Interviewer: A phenylalanine on a target helix sits amid the nanobody's side chains. The target is a DUF3990 domain-containing protein from the Bacillus cereus group: MKINLYHRASKEKAESIMKNGFRLPDESGRWGKGIYFATTDNWQISSFGDTVIKAVVDSSDILSRKYELIARDYDLDLEEPEGYTHMDEFVTRILRYKGIAIDYENNEYEDIEVCIYDTSVLLGIQILSCG

The starting nanobody is: EVQLVESGGGLVQPGGSLTLSCAASGFTISSFALAWYRQAPGKKRELVAGVNTEGDTLYMDSVKGRFTISRDNAKNSVYLQMNSLRAEDTAVYYCAAFLVNRRPNLNDYWGQGTLVTVSS

Predicted structure:
Amino acid sequence: MKINLYHRASKEKAESIMKNGFRLPDESGRWGKGIYFATTDNWQISSFGDTVIKAVVDSSDILSRKYELIARDYDLDLEEPEGYTHMDEFVTRILRYKGIAIDYENNEYEDIEVCIYDTSVLLGIQILSCG
Amino acid sequence: EVQLVESGGGLVQPGGSLTLSCAASGFTISSFALAWYRQAPGKKRELVAGVNTEGDTLYMDSVKGRFTISRDNAKNSVYLQMNSLRAEDTAVYYCAAFLVNRRPNLNDYWGQGTLVTVSS
Repeated sequence: MKINLYHRASKEKAESIMKNGFRLPDESGRWGKGIYFATTDNWQISSFGDTVIKAVVDSSDILSRKYELIARDYDLDLEEPEGYTHMDEFVTRILRYKGIAIDYENNEYEDIEVCIYDTSVLLGIQILSCG
Repeated sequence: EVQLVESGGGLVQPGGSLTLSCAASGFTISSFALAWYRQAPGKKRELVAGVNTEGDTLYMDSVKGRFTISRDNAKNSVYLQMNSLRAEDTAVYYCAAFLVNRRPNLNDYWGQGTLVTVSS
């Protein structure tokens, strides 16, 4: 099944992504080194920019987890420094997925967060235009 | 009823060896990725080693060269051979199983843990 992914960036960064593709970061986020997306275009974080990039991924490439269960199982503390830094290696090398989707249940403002570890799975990359 | 039961923990001197075993019941491990995690008091639970269904392994840098994970699908078990043990290896060790085609509302399986204490 194809799922839509949305990423917000400055206009300049979005243009670079369209020319050069997404580039994996050197710094790890909460779920490892990857490109972070949402499954809907209703993110509330405007500090990432006003330009929305849409991509498509096959859900078979993505490991899904509920946040409450993974936080309990890994003893994560959201109020401490972030970074379950080996998540990317475990998911890609052991579980054989190209990304992870985290469902923050009971959060009206956030959709599913998706971290992509292998940019080759991103298809149909486009800038969404204002209507 | 699904269970993972760890055994083989205990008290060992620095430089010593232990073999941890994890027996699965209520499911067949052949379709699961398997891992050992550990948690020291006051610390986060951390990955030690993993092995997938095809036998590929991953080791954290702190244990690479000293620990070996293995799976025996015929015995429905996973093992962790721990050599050259150090004080910092002291922790509760957990066996875990991960279904590679997991739906988001299914749990991964975890054992209750076995204590390894490395002390002179």

Numbering each chain sequentially, what surrounds that ring?

Designer: It is target Phe90, contacted by nanobody Ala35, Leu47, Leu58 and Phe98. Target Ile94 and Leu95 extend the hydrophobic patch. All structures and outcomes here are computed, not measured.

Interviewer: Each round mutates the parent sequence, the best nanobody so far. What does Ala33Leu + Asp108Asn do?

Designer: Ala33 in CDR1 grazes target Ile94 and Leu95; Asp108 in CDR3 forms a salt bridge with target Arg65, near the like-charged Asp73. The variant is predicted to bind far worse, with no reliable placement. Crowding or the lost charge could be responsible.

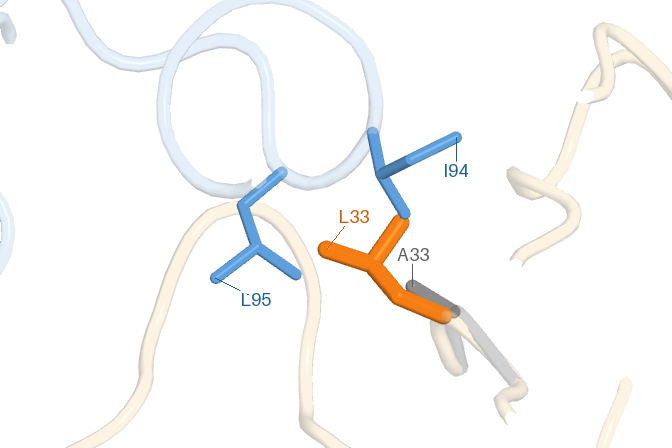
Ala33Leu beside target Ile94 and Leu95, with the old side chain gray, the new one orange and target residues blue. Throughout, dashed lines are the polar contacts of just the one model drawn; a bond that most other predictions lack is treated as absent in the text.

Interviewer: And Asn52Met + Asn107Asp?

Designer: Asn52 in CDR2 rests against target Ile94, while Asn107 has no consistent partner. This scores far below the parent sequence, and its contacts are uncertain. Methionine may be too long for position 52.

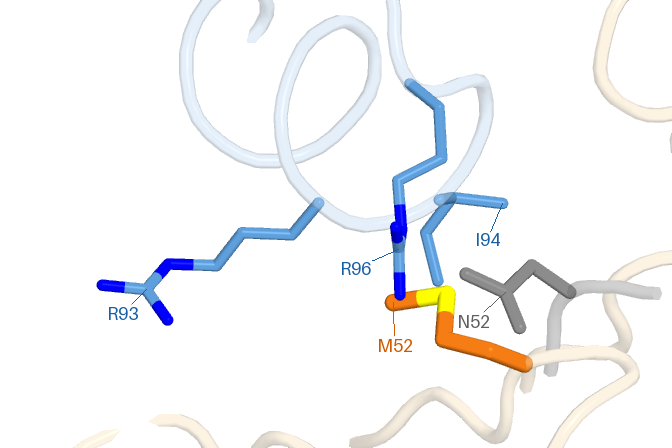
Asn52Met with target Arg93, Ile94 and Arg96.

Interviewer: What about Gly50Leu + Asn105Phe?

Designer: Gly50 in CDR2 brushes target Ile94, and Asn105 in CDR3 brushes target Lys66. Predicted binding is far worse, without a settled arrangement. Perhaps leucine cannot fit where glycine sits.

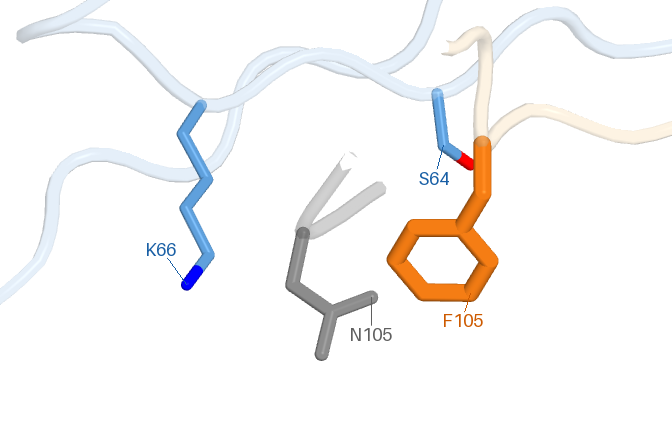
Asn105Phe with target Ser64 and Lys66.

Interviewer: How does Leu58Ile + Val100Ile fare?

Designer: Leu58 in CDR2 lies across target Glu89, Phe90, Arg93 and Ile94; the backbone of Val100 in CDR3 hydrogen-bonds to target Tyr97. The modelled interface deteriorates sharply and becomes uncertain. Both positions stay hydrophobic, so shape probably matters.

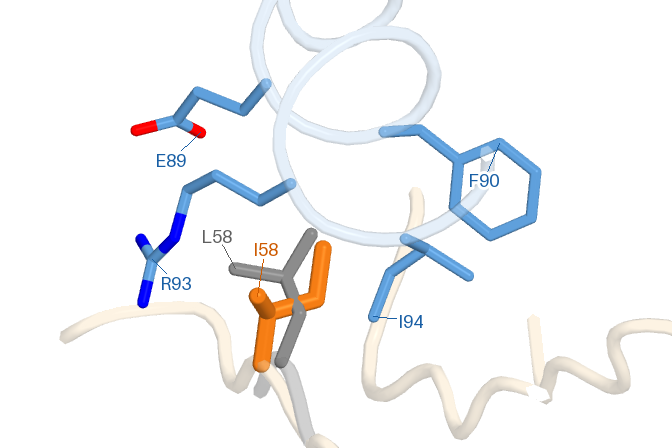
Leu58Ile with target Glu89, Phe90, Arg93 and Ile94.

Interviewer: And Ala33Gly + Asn52Met?

Designer: Both original residues meet target Ile94, the alanine only lightly. The pair is far inferior by the score, with no dependable pose. Met52 recurs, which casts suspicion on it, though glycine might also loosen CDR1.

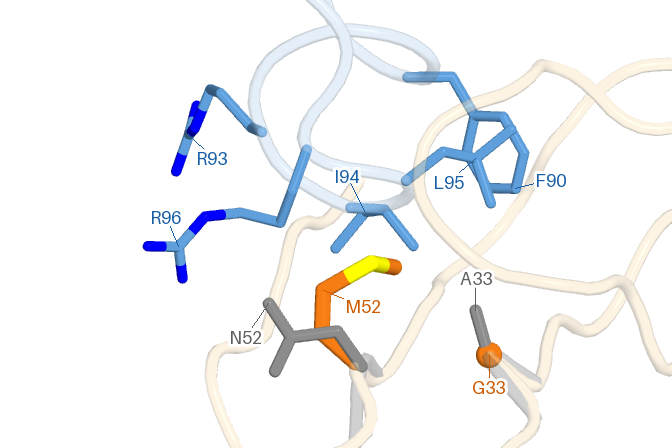
Ala33Gly + Asn52Met with target Phe90, Ile94 and Leu95.

Interviewer: What happens with Phe98Met + Pro104Asp in CDR3?

Designer: Phe98 contacts target Phe90 and Leu95, and Pro104 contacts target Ser64. The score is about level, so the parent sequence stays. Met98 retains only Phe90 and Asp104 has no steady partner, but nanobody Arg45 and Trp110 gain packing against target Tyr74, possibly compensating.

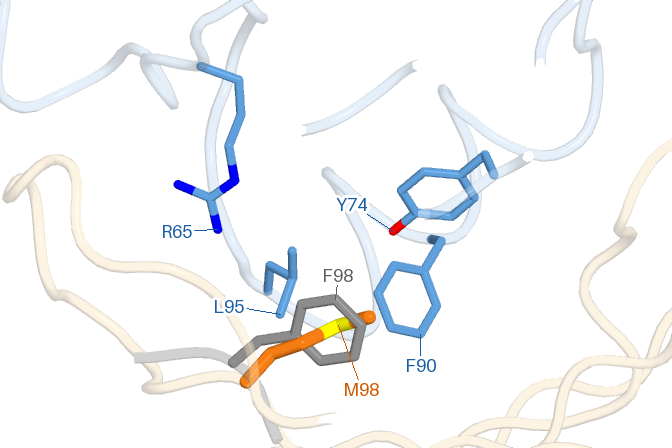
Phe98Met with target Arg65, Tyr74, Phe90 and Leu95.

Interviewer: And Ala33Lys + Asp108Glu?

Designer: Ala33 skims target Ile94 and Leu95, while Asp108 pairs with target Arg65. This is predicted to bind far worse and cannot be placed reliably. Burying lysine's charge beside hydrophobic residues is a plausible cost.

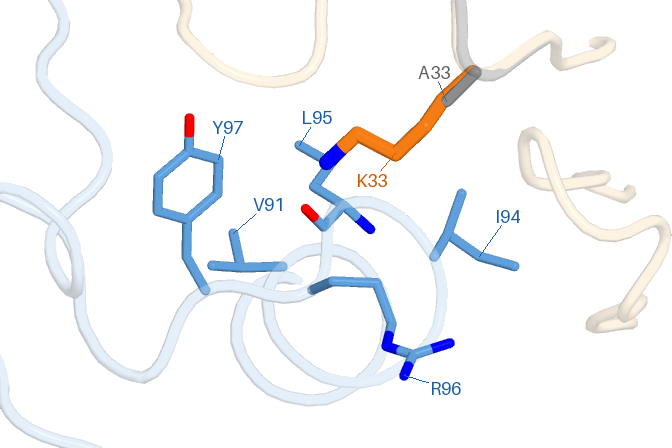
Ala33Lys with target Val91, Ile94 and Leu95.

Interviewer: What of Arg102Gln + Asp108Arg?

Designer: Arg102 in CDR3 just reaches target Tyr97, and Asp108 has its bridge to target Arg65. The variant scores below the parent sequence, its pose unresolved. Arginine at 108 probably repels target Arg65 and Arg72.

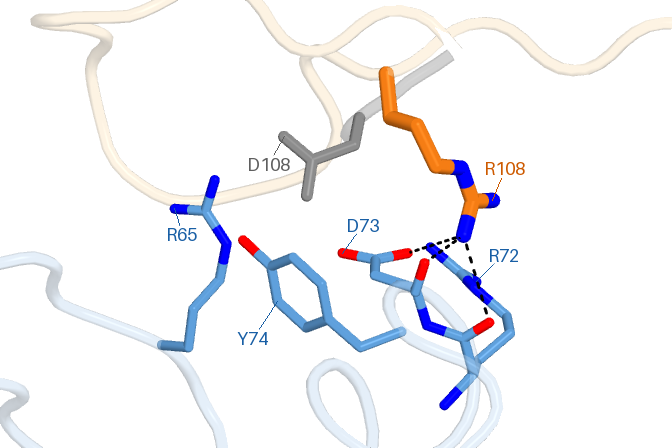
Asp108Arg with target Arg65, Arg72, Asp73 and Tyr74.

Interviewer: And Leu58Tyr + Phe98Leu?

Designer: Both original side chains press against target Phe90. The modelled interface deteriorates greatly, leaving no trustworthy contacts. Exchanging aromatic and aliphatic shapes may spoil the fit around that ring.

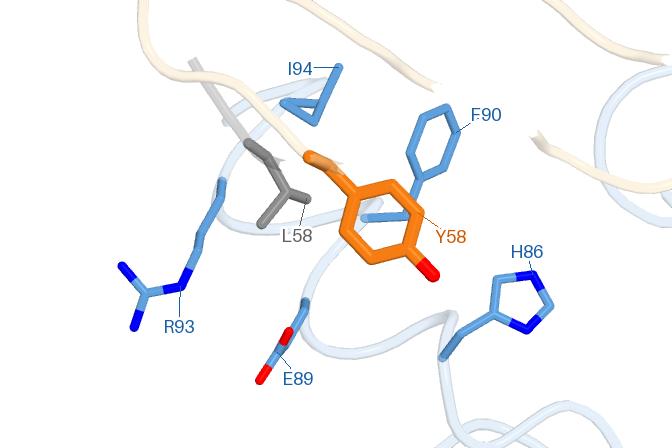
Leu58Tyr with target His86, Glu89, Phe90, Arg93 and Ile94.

Interviewer: How about Ala35Ile + Asn52Leu?

Designer: Ala35 in CDR1 sits against target Phe90, and Asn52 against target Ile94. By the score, the result is far inferior, and its placement is unclear. The patch may lack room for extra hydrophobic bulk.

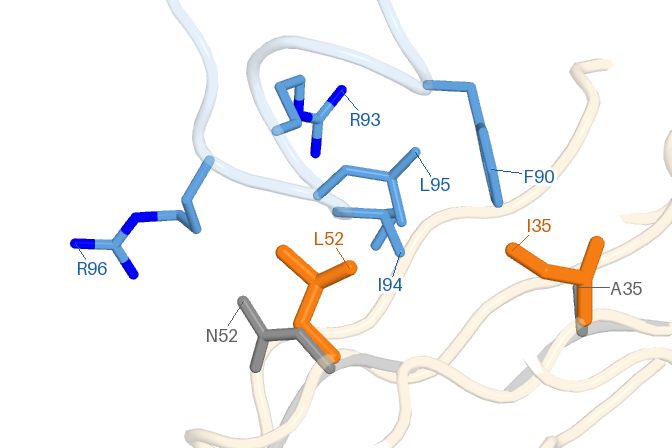
Ala35Ile + Asn52Leu with target Phe90, Arg93 and Ile94.

Interviewer: And Leu58His + Val100Phe?

Designer: Leu58 covers the target helix around Phe90, and Val100 bonds through its backbone to target Tyr97. This scores far lower, with no convincing pose. Polar histidine may replace leucine poorly, or phenylalanine may crowd CDR3.

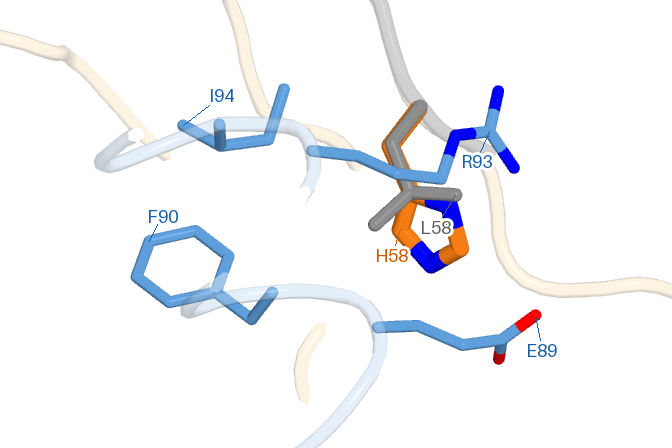
Leu58His with target Glu89, Phe90, Arg93 and Ile94.

Interviewer: What about Asn105Glu + Asp108Glu?

Designer: Asn105 grazes target Lys66, and Asp108 bridges to target Arg65. The variant is predicted to bind far better and becomes the parent sequence. Glu108 pairs with both target Arg65 and Arg72, though still near Asp73, while Glu105 only brushes target Ser64. The backbones of nanobody Arg103 and Pro104 gain hydrogen bonds to target Tyr97 and Ser64 respectively, and nanobody Leu106 meets target Leu63.

Glutamate's longer reach probably helps, although neither mutation is isolated. Its presence here also points to lysine as the likely problem in Ala33Lys + Asp108Glu.

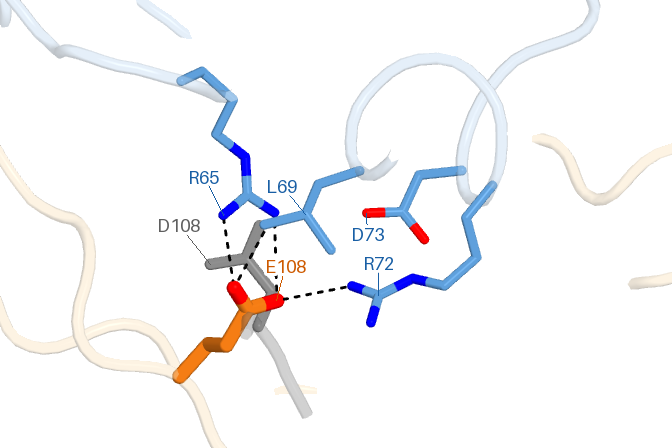
Asp108Glu with target Arg65, Leu69, Arg72 and Asp73.

Interviewer: From there, what does Leu58Pro + Val100Tyr do?

Designer: Leu58 now contacts target Glu89, Phe90 and Ile94; Val100 lightly touches target Leu95. The modelled interface deteriorates severely, with no reliable arrangement. Proline could distort the strand and sacrifice leucine's packing.

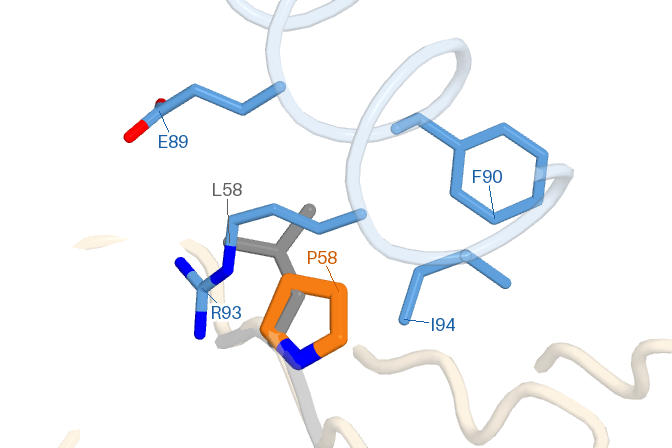
Leu58Pro with target Glu89, Phe90, Arg93 and Ile94.

Interviewer: And Asn101Trp + Pro104Ser?

Designer: Asn101 skims target Tyr97; Pro104 rests on target Ser59 and shares a backbone hydrogen bond with target Ser64. The pair scores far below the parent sequence. Trp101 still only skims Tyr97, and Ser104 makes merely glancing contacts. Despite some added packing elsewhere, nanobody Arg45 loses its salt bridge to target Asp73. Proline may brace this loop, though its earlier replacement by aspartate, in another background, comes without a net cost.

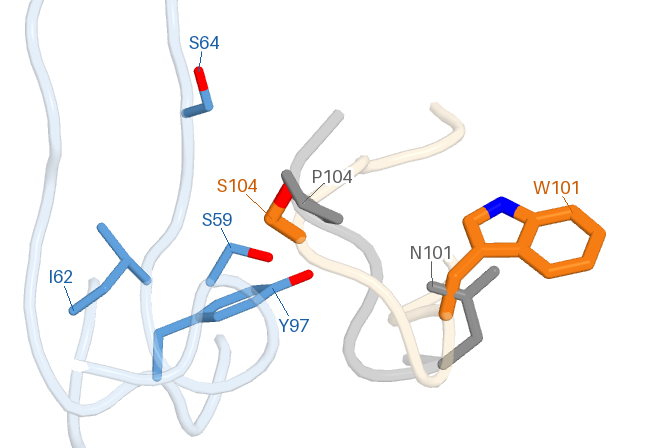
Asn101Trp + Pro104Ser with target Ser59, Ile62, Ser64 and Tyr97.

Interviewer: How does Arg102His + Glu108Trp fare?

Designer: Arg102 now hydrogen-bonds to target Ser60 and pairs with target Asp61, while Glu108 bridges target Arg65 and Arg72. Predicted binding is far worse and the pose uncertain, plausibly because both mutations remove charges that form salt bridges.

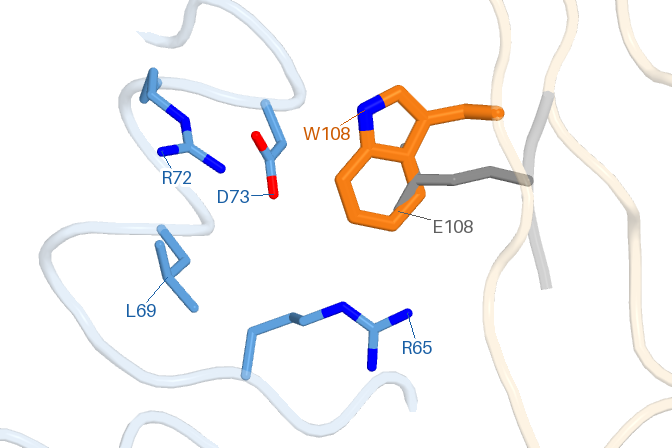
Glu108Trp with target Arg65, Leu69, Arg72 and Asp73.

Interviewer: And Phe32Tyr + Glu54Asp?

Designer: Phe32 in CDR1 has no lasting target contact; Glu54 in CDR2 pairs with target Arg96. This is superior by the score and becomes the parent sequence. Asp54 keeps the bridge, Tyr32 remains unengaged, and nanobody Tyr37 regains packing against target Tyr74. These contacts do not clearly explain the gain.

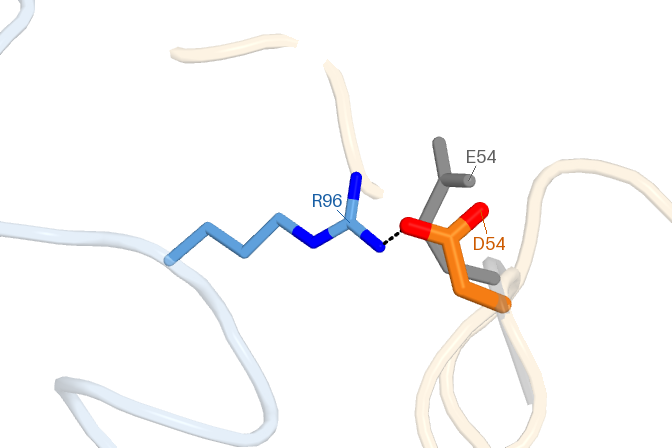
Glu54Asp with target Arg96.

Interviewer: What about Val51Trp + Leu58Gln?

Designer: Val51 in CDR2 grazes target Ile94, and Leu58 covers target Glu89, Phe90 and Ile94. The variant scores far below the parent sequence and has no dependable placement. Glutamine may be too polar for this patch, or tryptophan too bulky for its position.

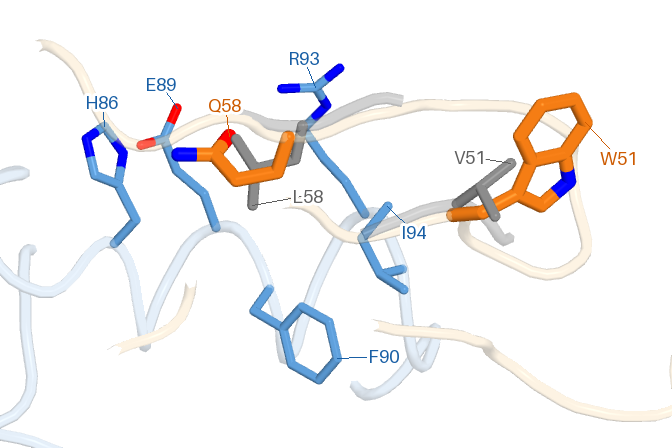
Val51Trp + Leu58Gln with target Glu89, Phe90 and Ile94.

Interviewer: Which design is best overall?

Designer: The one carrying Phe32Tyr + Glu54Asp + Asn105Glu + Asp108Glu. Its interface is confidently modelled, and it is predicted to bind far better than the start: EVQLVESGGGLVQPGGSLTLSCAASGFTISSYALAWYRQAPGKKRELVAGVNTDGDTLYMDSVKGRFTISRDNAKNSVYLQMNSLRAEDTAVYYCAAFLVNRRPELNEYWGQGTLVTVSS

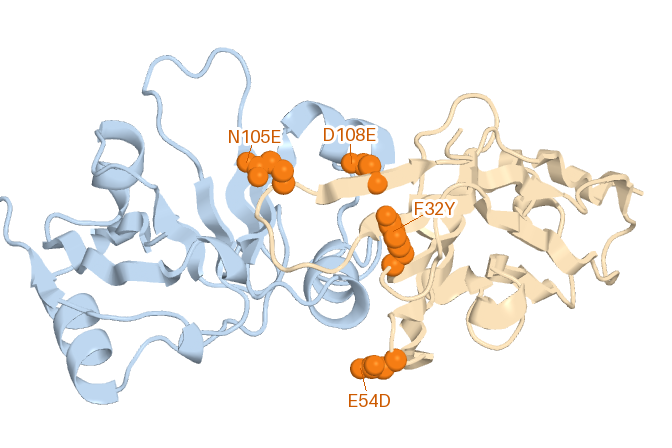
The final complex, with the target pale blue, the nanobody pale orange and side chains that differ from the start as orange spheres.

Interviewer: What does this target want from a binder?

Designer: The predictions favor a close fit over target Phe90, Ile94 and Leu95. On the nanobody, that means small residues at 33, 35 and 50, asparagine at 52, leucine at 47 and 58, and phenylalanine, or possibly methionine, at 98. Framework Tyr37 adds a hydrogen bond and packing with target Tyr74.

Around that patch they favor complementary charges: nanobody Glu108 for target Arg65 and Arg72, nanobody Asp54 and Asp56 for target Arg96 and Arg93 respectively, and nanobody Arg102 for target Asp61. In CDR3, Pro104 and Leu106 supply further packing.

Because the mutations come in pairs, rules for single positions remain inferences. Still, the predictions argue against adding bulk or charge at the hydrophobic patch, removing the acid at nanobody position 108, or replacing nanobody Leu58, even with isoleucine.